Designing a minibinder against a bacterial histidine kinase-like protein

A methionine sits on a strand of this target, alongside a phenylalanine and a leucine, and near a helix bearing acidic side chains. That mix of greasy and charged chemistry is what an 83-residue minibinder meets on this bacterial signal transduction histidine kinase-like protein. All structures and outcomes here come from computation, and none from measurement.

Target sequence: METCPWVVNPHHAAARSRRPRILAADDDPDMRHILLAWLSPRHEIHVLADGEALLDAATEELPDLAIVDVHMPGADGWRVLSELRLRAGPRRMRVLILSGSVDDLEFLAHEDSGADGFLMKPVTRETLLRHVDSLLS

Starting binder: SLSPSQVVVKILYHQLGPEIFAEFLKEVAKSKGNDKAKEKVIKLLEKNGLAQFMEQYKKKHGIKNDLELVDVFRKAVEEVQAQ

Structure prediction before any mutation:
Amino acid sequence: METCPWVVNPHHAAARSRRPRILAADDDPDMRHILLAWLSPRHEIHVLADGEALLDAATEELPDLAIVDVHMPGADGWRVLSELRLRAGPRRMRVLILSGSVDDLEFLAHEDSGADGFLMKPVTRETLLRHVDSLLS
Amino acid sequence: SLSPSQVVVKILYHQLGPEIFAEFLKEVAKSKGNDKAKEKVIKLLEKNGLAQFMEQYKKKHGIKNDLELVDVFRKAVEEVQAQ
Repeated sequence: METCPWVVNPHHAAARSRRPRILAADDDPDMRHILLAWLSPRHEIHVLADGEALLDAATEELPDLAIVDVHMPGADGWRVLSELRLRAGPRRMRVLILSGSVDDLEFLAHEDSGADGFLMKPVTRETLLRHVDSLLS
Repeated sequence: SLSPSQVVVKILYHQLGPEIFAEFLKEVAKSKGNDKAKEKVIKLLEKNGLAQFMEQYKKKHGIKNDLELVDVFRKAVEEVQAQ
């Protein structure tokens, strides 16, 4: 091999991605509308009503960020987190967990469960955008 | 593994973000023995979306009121800073 196999080769040329891709899952339709309204100006966002739909969408195309409510019918957010980590493998994907419970926040803060961030509901627009921007940077 | 103080400080940092957390650190440091300063910390936290967290945290940890909660948060910060 006359060229170094790790040298920046032509077929490795960085694909210029469009806006960061976000998948969000929350069973509360008001929350889904809020996430769409706040995140759509600067992100490609898809908002889903349950964890199985989020996992299906992630299998089709892995997002840059998944925003997951831990308490959803069908597949809870803890299981969704575990499945996303498994399916992502070594690829970079960030996960933000939303919860209305102090118990969940303390669990997520302690030992750090594999989520890259967590927020307690209700969230403000400023707080959500700050965390999203940090996780995507 | 994190101590209970590290856990609550990490939660406060994540909820507030770096700039507002820095403001919280300044205000909580002034709060020892000063109820007006404690009320300022309470308002800062409530203004930044932490009212429900504070109510649940007080209930879970047997904290009687918001003034005592500020003392708990101040002590947690001091413990983390001493490490």

Residues numbered 100 and above belong to the target, and lower numbers to the binder. The binder's helix 1 runs across the target helix carrying E106, A109 and H110 and reaches the F118–M120 strand. Its helix 4 faces V102, D103, E106 and M120. Each step mutates the best design so far, called the reference, and is compared with it.

1. What does K60Q do on helix 4? Prediction: the modelled interface deteriorates. K60 packs against the target's D103 and E106 and forms salt bridges with them. Glutamine still hydrogen bonds to these acids but carries no charge, which suggests that a polar group alone is a poor substitute for a positive one. The starting design remains the reference.

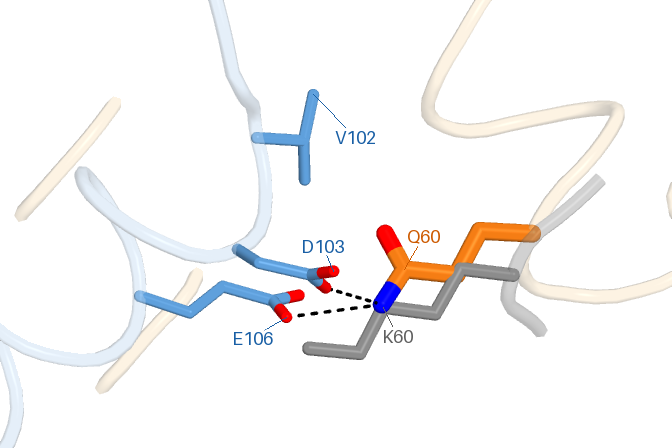
K60Q beside the target's V102, D103 and E106, with the old side chain gray, the new one orange and target residues blue. Throughout, dashed lines are the polar contacts of just the one model drawn; the text goes by what most predictions agree on, which may be fewer bonds.

2. How do V7Q, Q15A and Y57R fare together? Prediction: the combination is highly damaging, and the model cannot place the binder reliably. In the reference, V7 rests on E106 and H110, Q15 packs against L119 and hydrogen bonds to the M120 backbone, and Y57 grazes V102 and E106. Alanine cannot make that side-chain bond, but this step cannot apportion blame.

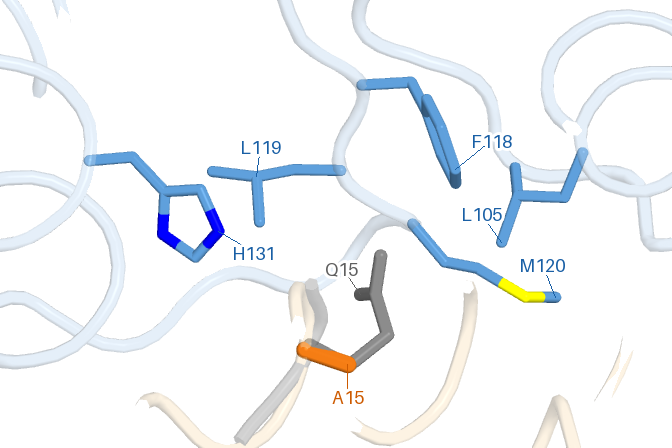
Q15A near L105, F118, L119, M120 and H131, with the variant overlaid on the reference pose.

3. What about Q15R on its own? Prediction: computed affinity decreases sharply, and no dependable binding pose emerges. The neutral amide of Q15 bonds to the M120 backbone amid largely hydrophobic side chains. Arginine can also donate hydrogen bonds, but its charge is probably hard to accommodate against this strand.

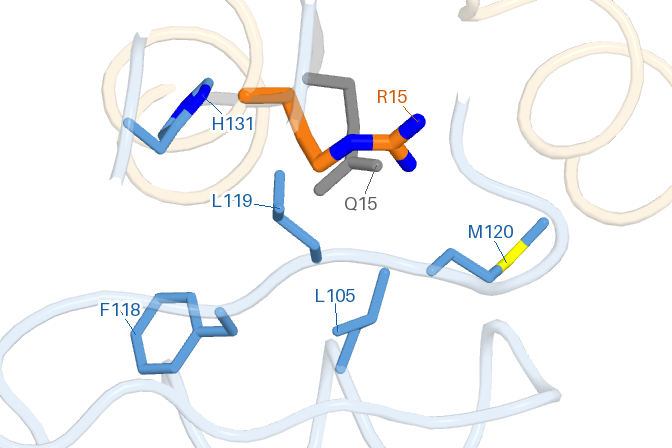
Q15R with the target's L105, F118, L119, M120 and H131.

4. What follows from L16I, F53K and Q56P? Prediction: the modelled interface deteriorates severely, leaving the binder's position uncertain. L16 originally bonds to R130 through its backbone, F53 covers V102 and M120, and Q56 bonds to the backbone of G100 and V102. A charge on a greasy patch and a proline within a helix are both plausible causes, though neither is isolated.

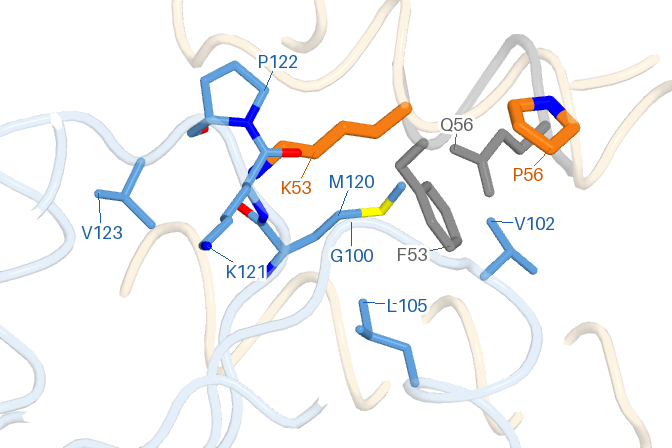
F53K and Q56P overlaid on the reference pose, near G100, V102, L105 and M120–V123.

5. What does the added hydroxyl of F53Y do? Prediction: it is expected to diminish binding. Tyrosine packs on V102 and M120 just as phenylalanine does, but farther along helix 4, K60 stops packing against E106. The hydroxyl may suit this nonpolar patch poorly and nudge the helix.

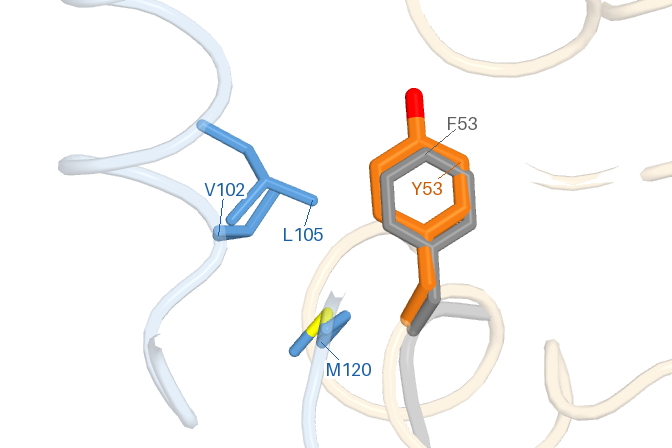
F53Y with the target's V102, L105 and M120.

6. How does L16E play out at the end of helix 1? Prediction: the mutation is predicted to impair binding. An acid near the target's R130 might seem a natural match, yet no salt bridge appears. Leucine and glutamate make the same backbone hydrogen bond to R130, so the contacts leave the decline unexplained.

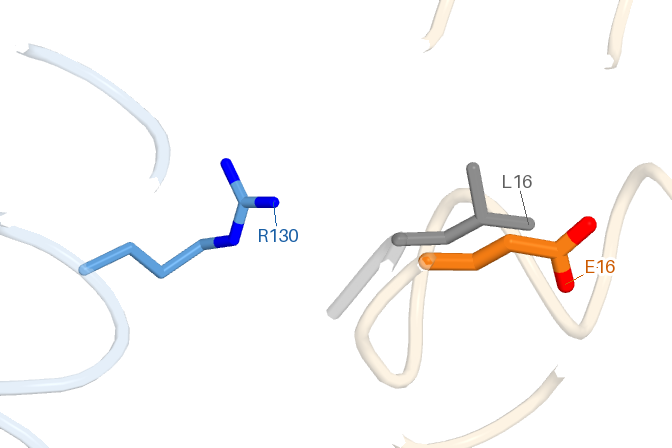
L16E beside the target's R130.

7. What comes of L2T, Q15Y and Y57F? Prediction: the set is tolerated, with little net change. Where L2 only brushes A109 and H110, T2 packs on H110 and bonds to its backbone. Y15 retains the M120 backbone bond, spreads across L105, F118, L119, M120 and H131, and bonds to H131 through its own backbone. F57 settles against V102. Meanwhile, the binder's H14 gives up its bond to H131 and engages D116 and G117. More contact does not bring a better result, and the starting design stays as the reference.

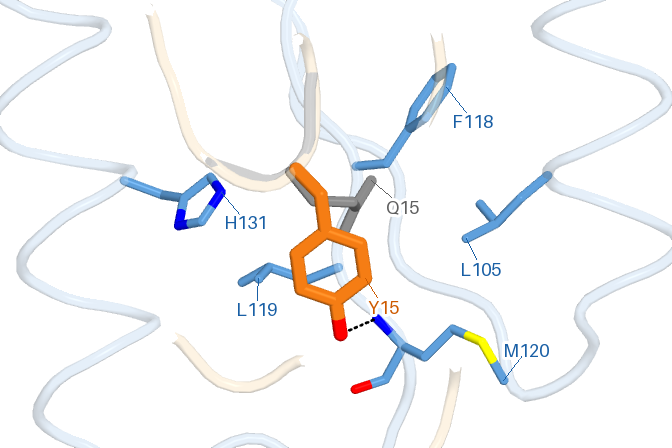
Q15Y among L105, F118, L119, M120 and H131, with the old binder overlaid on the new pose.

8. What is the effect of H14L on helix 1? Prediction: computed affinity decreases. Histidine packs on F118, whereas leucine lies against L108 and G117, keeping the backbone bond to H131. Elsewhere, V7 loses its packing on E106 and Q56 its packing on M120. A purely hydrophobic side chain here appears to seat the binder differently, at some cost.

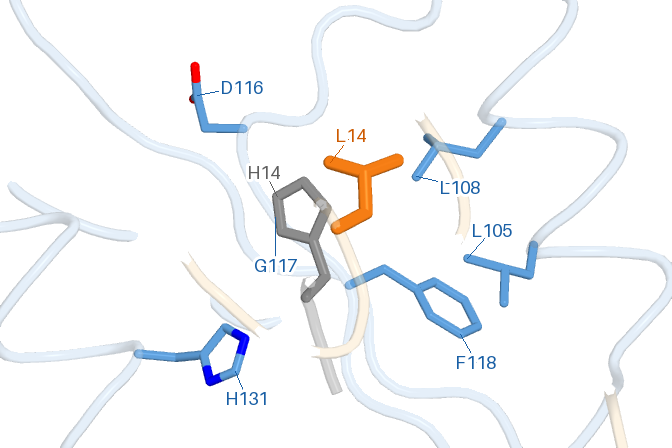
H14L with the target's L105, L108, D116, G117, F118 and H131.

9. What does Y57R do alone? Prediction: it is highly damaging, and the model finds no convincing way to dock the binder. Y57 makes only glancing contact with V102 and E106, so lost target contacts hardly account for this. The ring may instead support the binder's own packing. This mutation would be enough to explain step 2, which leaves the effects of V7Q and Q15A unknown.

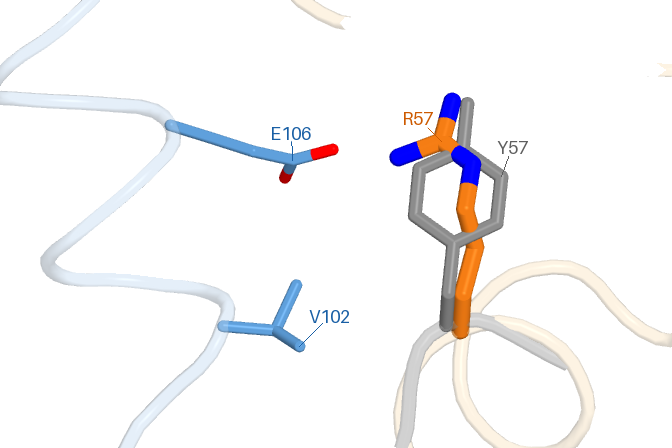
Y57R near V102 and E106, with the variant overlaid on the reference pose.

10. How does H14N compare? Prediction: the modelled interface improves. Asparagine preserves histidine's packing on F118 and its backbone bond to H131, and adds a hydrogen bond to the F118 backbone. A short amide seems well suited to the strand's available backbone groups, which the leucine side chain of step 8 cannot bond to. H14N is carried forward in the new reference.

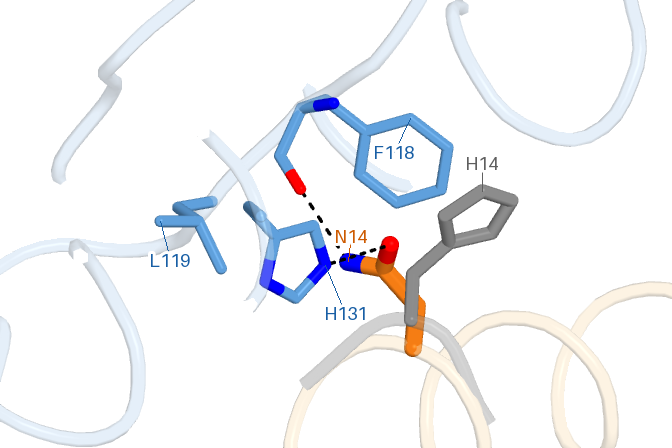
H14N with the target's F118, L119 and H131.

11. What happens with K10Q on helix 1? Prediction: it is expected to diminish binding. K10 packs on A109 and hydrogen bonds to its backbone, near the end of a target helix. Glutamine keeps the packing but loses the bond. Lysine's length and charged tip probably help it reach a backbone carbonyl there.

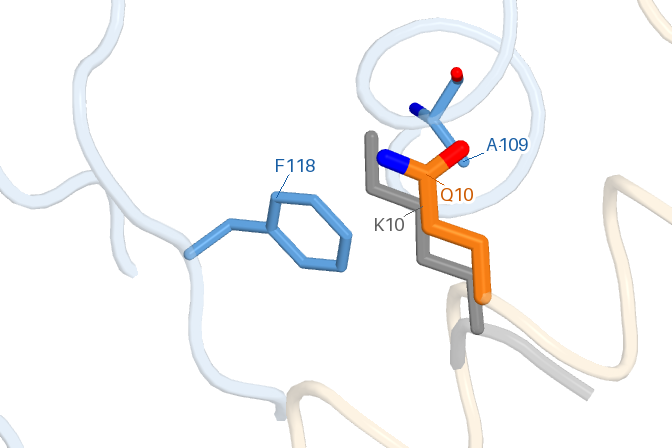
K10Q with the target's A109 and F118.

12. Where do L2G, L16D and Y57K lead? Prediction: computed affinity decreases steeply, with no trustworthy pose. In the current reference, L2 packs on H110 and bonds to it through the backbone, while L16 only skims R130 and Y57 skims V102 and E106. Glycine removes a packing side chain, and the other mutations resemble L16E and Y57R, so any of them could contribute.

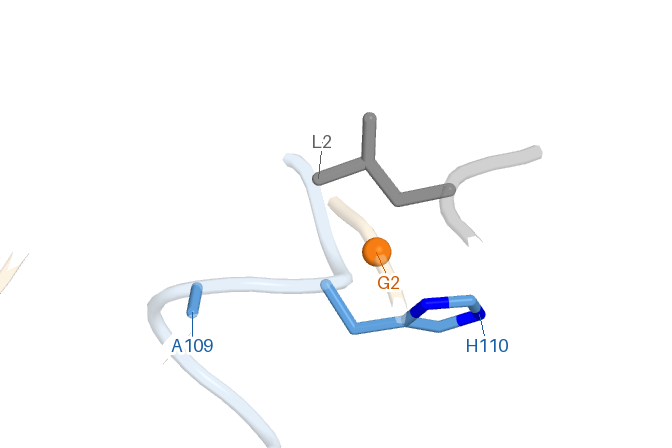
L2G near A109 and H110, with the variant overlaid on the reference pose.

13. What does an aromatic ring do in K60F? Prediction: the mutation is predicted to impair binding. Phenylalanine packs on D103 but gives up the salt bridges and the contact with E106. Together with K60Q, this suggests that the acidic patch wants a positive partner, which neither bulk nor neutral hydrogen bonding replaces.

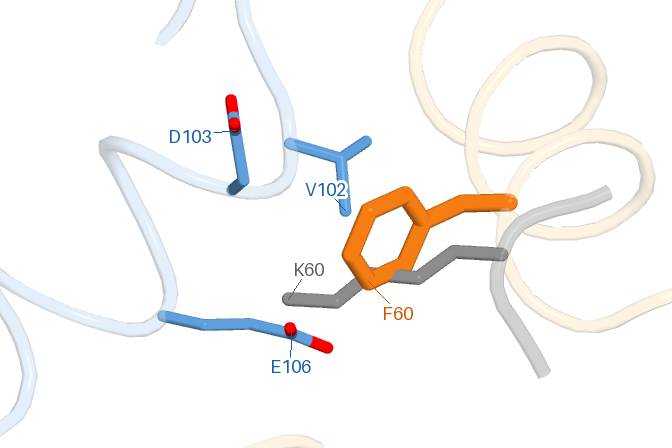
K60F with the target's V102, D103 and E106.

14. What is the result of Q56V on helix 4? Prediction: the modelled interface deteriorates badly. Glutamine hydrogen bonds to the backbone of G100 and V102 while packing on V102 and M120. Valine retains only the V102 packing. The lost backbone bonds are the likely cause, although valine's weak preference for helices may also matter.

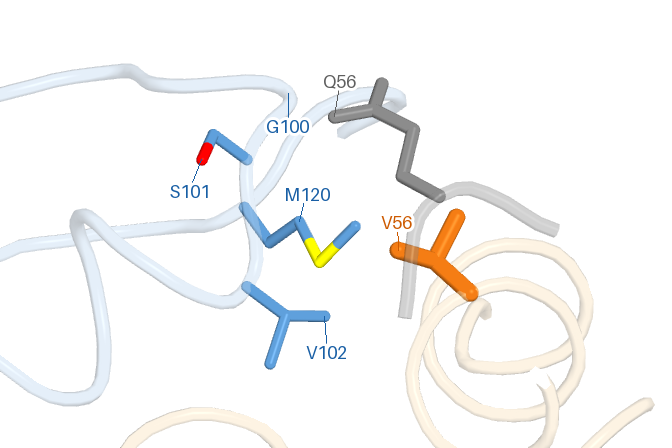
Q56V with the target's G100, S101, V102 and M120.

15. How do L2A, K10E and Q15K work out? Prediction: together they are severely damaging, and the binder's placement becomes unreliable. Alanine offers H110 less surface than L2 does, glutamate cannot donate the bond K10 makes to the A109 backbone, and lysine puts a charge where Q15 meets L119 and M120. The last echoes Q15R, but the individual effects cannot be separated.

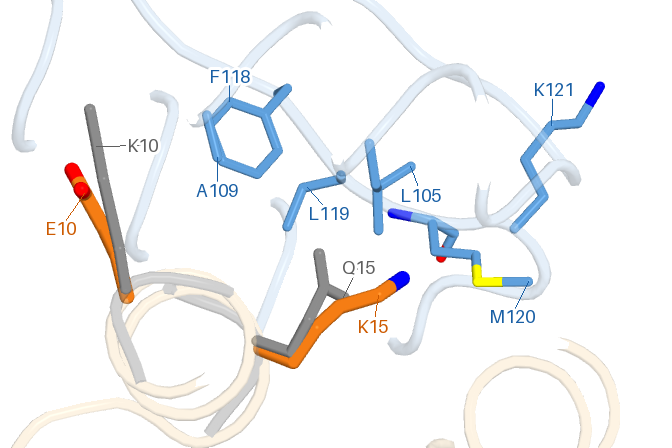
Q15K and K10E overlaid on the reference pose, near L105, A109 and F118–K121.

16. What does H61K change on helix 4? Prediction: it is tolerated, leaving computed affinity about level. Histidine's hydrogen bond to E106 becomes a salt bridge. The neighbouring K60 already pairs with that acid, so extra charge may add little. The reference keeps H61.

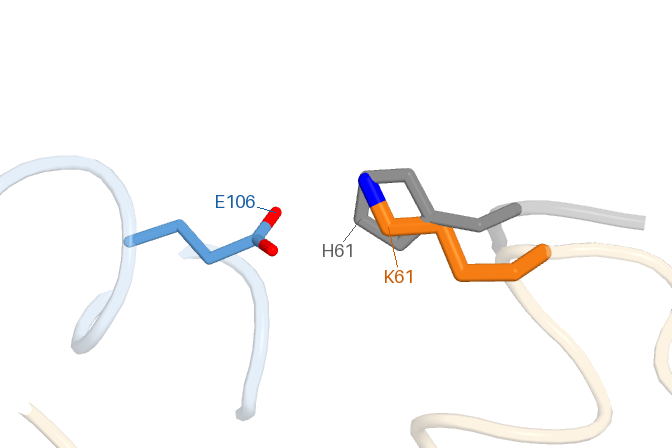
H61K beside the target's E106.

17. What about K10W, Y57N and H61K combined? Prediction: they are expected to diminish binding greatly. W10 packs on A109 and F118 but lacks lysine's backbone bond. N57 only grazes V102, and K61 loses steady contact with the target. Helix 1 appears to shift: V7 trades H110 for A109, I11 leaves E106 and A109, and Q15 gains a backbone bond to T127. Since H61K alone is tolerated, suspicion falls on the other mutations or on the combination.

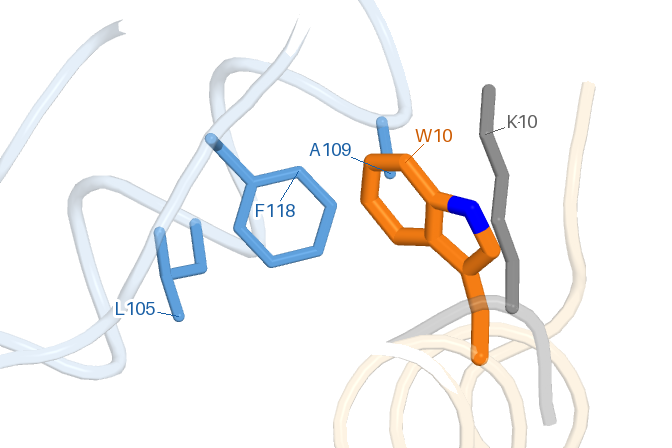
K10W with the target's L105, A109 and F118.

18. What do V7L, N14R and F53Q produce? Prediction: the modelled interface deteriorates drastically, and no credible pose remains. The mutations enlarge the residue resting on E106 and H110, replace the compact amide bonded to F118 with a long charged chain, and remove the ring covering V102 and M120. Each could plausibly hurt, and none is tested alone.

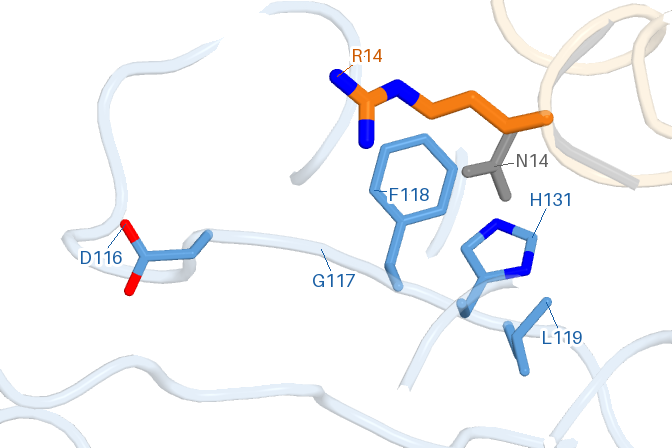
N14R near D116, G117, F118, L119 and H131, with the variant overlaid on the reference pose.

19. What is the outcome of L2M, I20V and Y57F? Prediction: the set is expected to boost binding. M2 packs on H110 and bonds to it through the backbone, as L2 does. Position 20, on helix 2, has no lasting target contact before or after, and F57 brushes V102 and E106 much like tyrosine. The contacts do not explain the gain, and no single mutation can take the credit. All three are carried forward.

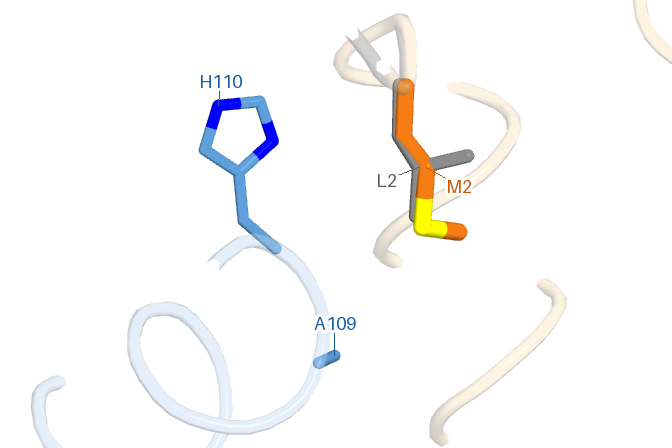
L2M with the target's A109 and H110.

The best design overall carries L2M, H14N, I20V and Y57F. Its predicted binding is far better than that of the starting design, and the model is confident in its interface.

Final binder: SMSPSQVVVKILYNQLGPEVFAEFLKEVAKSKGNDKAKEKVIKLLEKNGLAQFMEQFKKKHGIKNDLELVDVFRKAVEEVQAQ

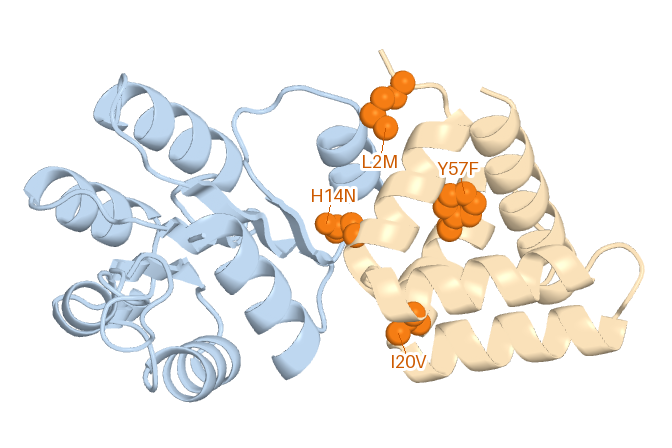
The final complex, with the target pale blue, the binder pale orange and side chains that differ from the start shown as orange spheres.

So what does this target want? The predictions favor side chains that hydrogen bond to its backbone: a short amide at binder position 14 for F118, glutamine at 15 for M120, glutamine at 56 for G100 and V102, and lysine at 10 for A109. They also favor phenylalanine at 53 over V102 and M120, and a positive charge at 60 facing D103 and E106. Histidine or lysine serves at 61.

The modelled interface also draws on M2 and V7 against H110, I11 against L105, E106 and A109, and Q52 against G100, M120 and P122, though none of these positions is varied alone. Position 57 seems to need an aromatic ring despite its slight contact with the target.

The predictions argue against arginine at 15 or 57, leucine at 14, glutamate at 16 and tyrosine at 53, and against giving up the backbone bonds at 10 and 56 or the charge at 60.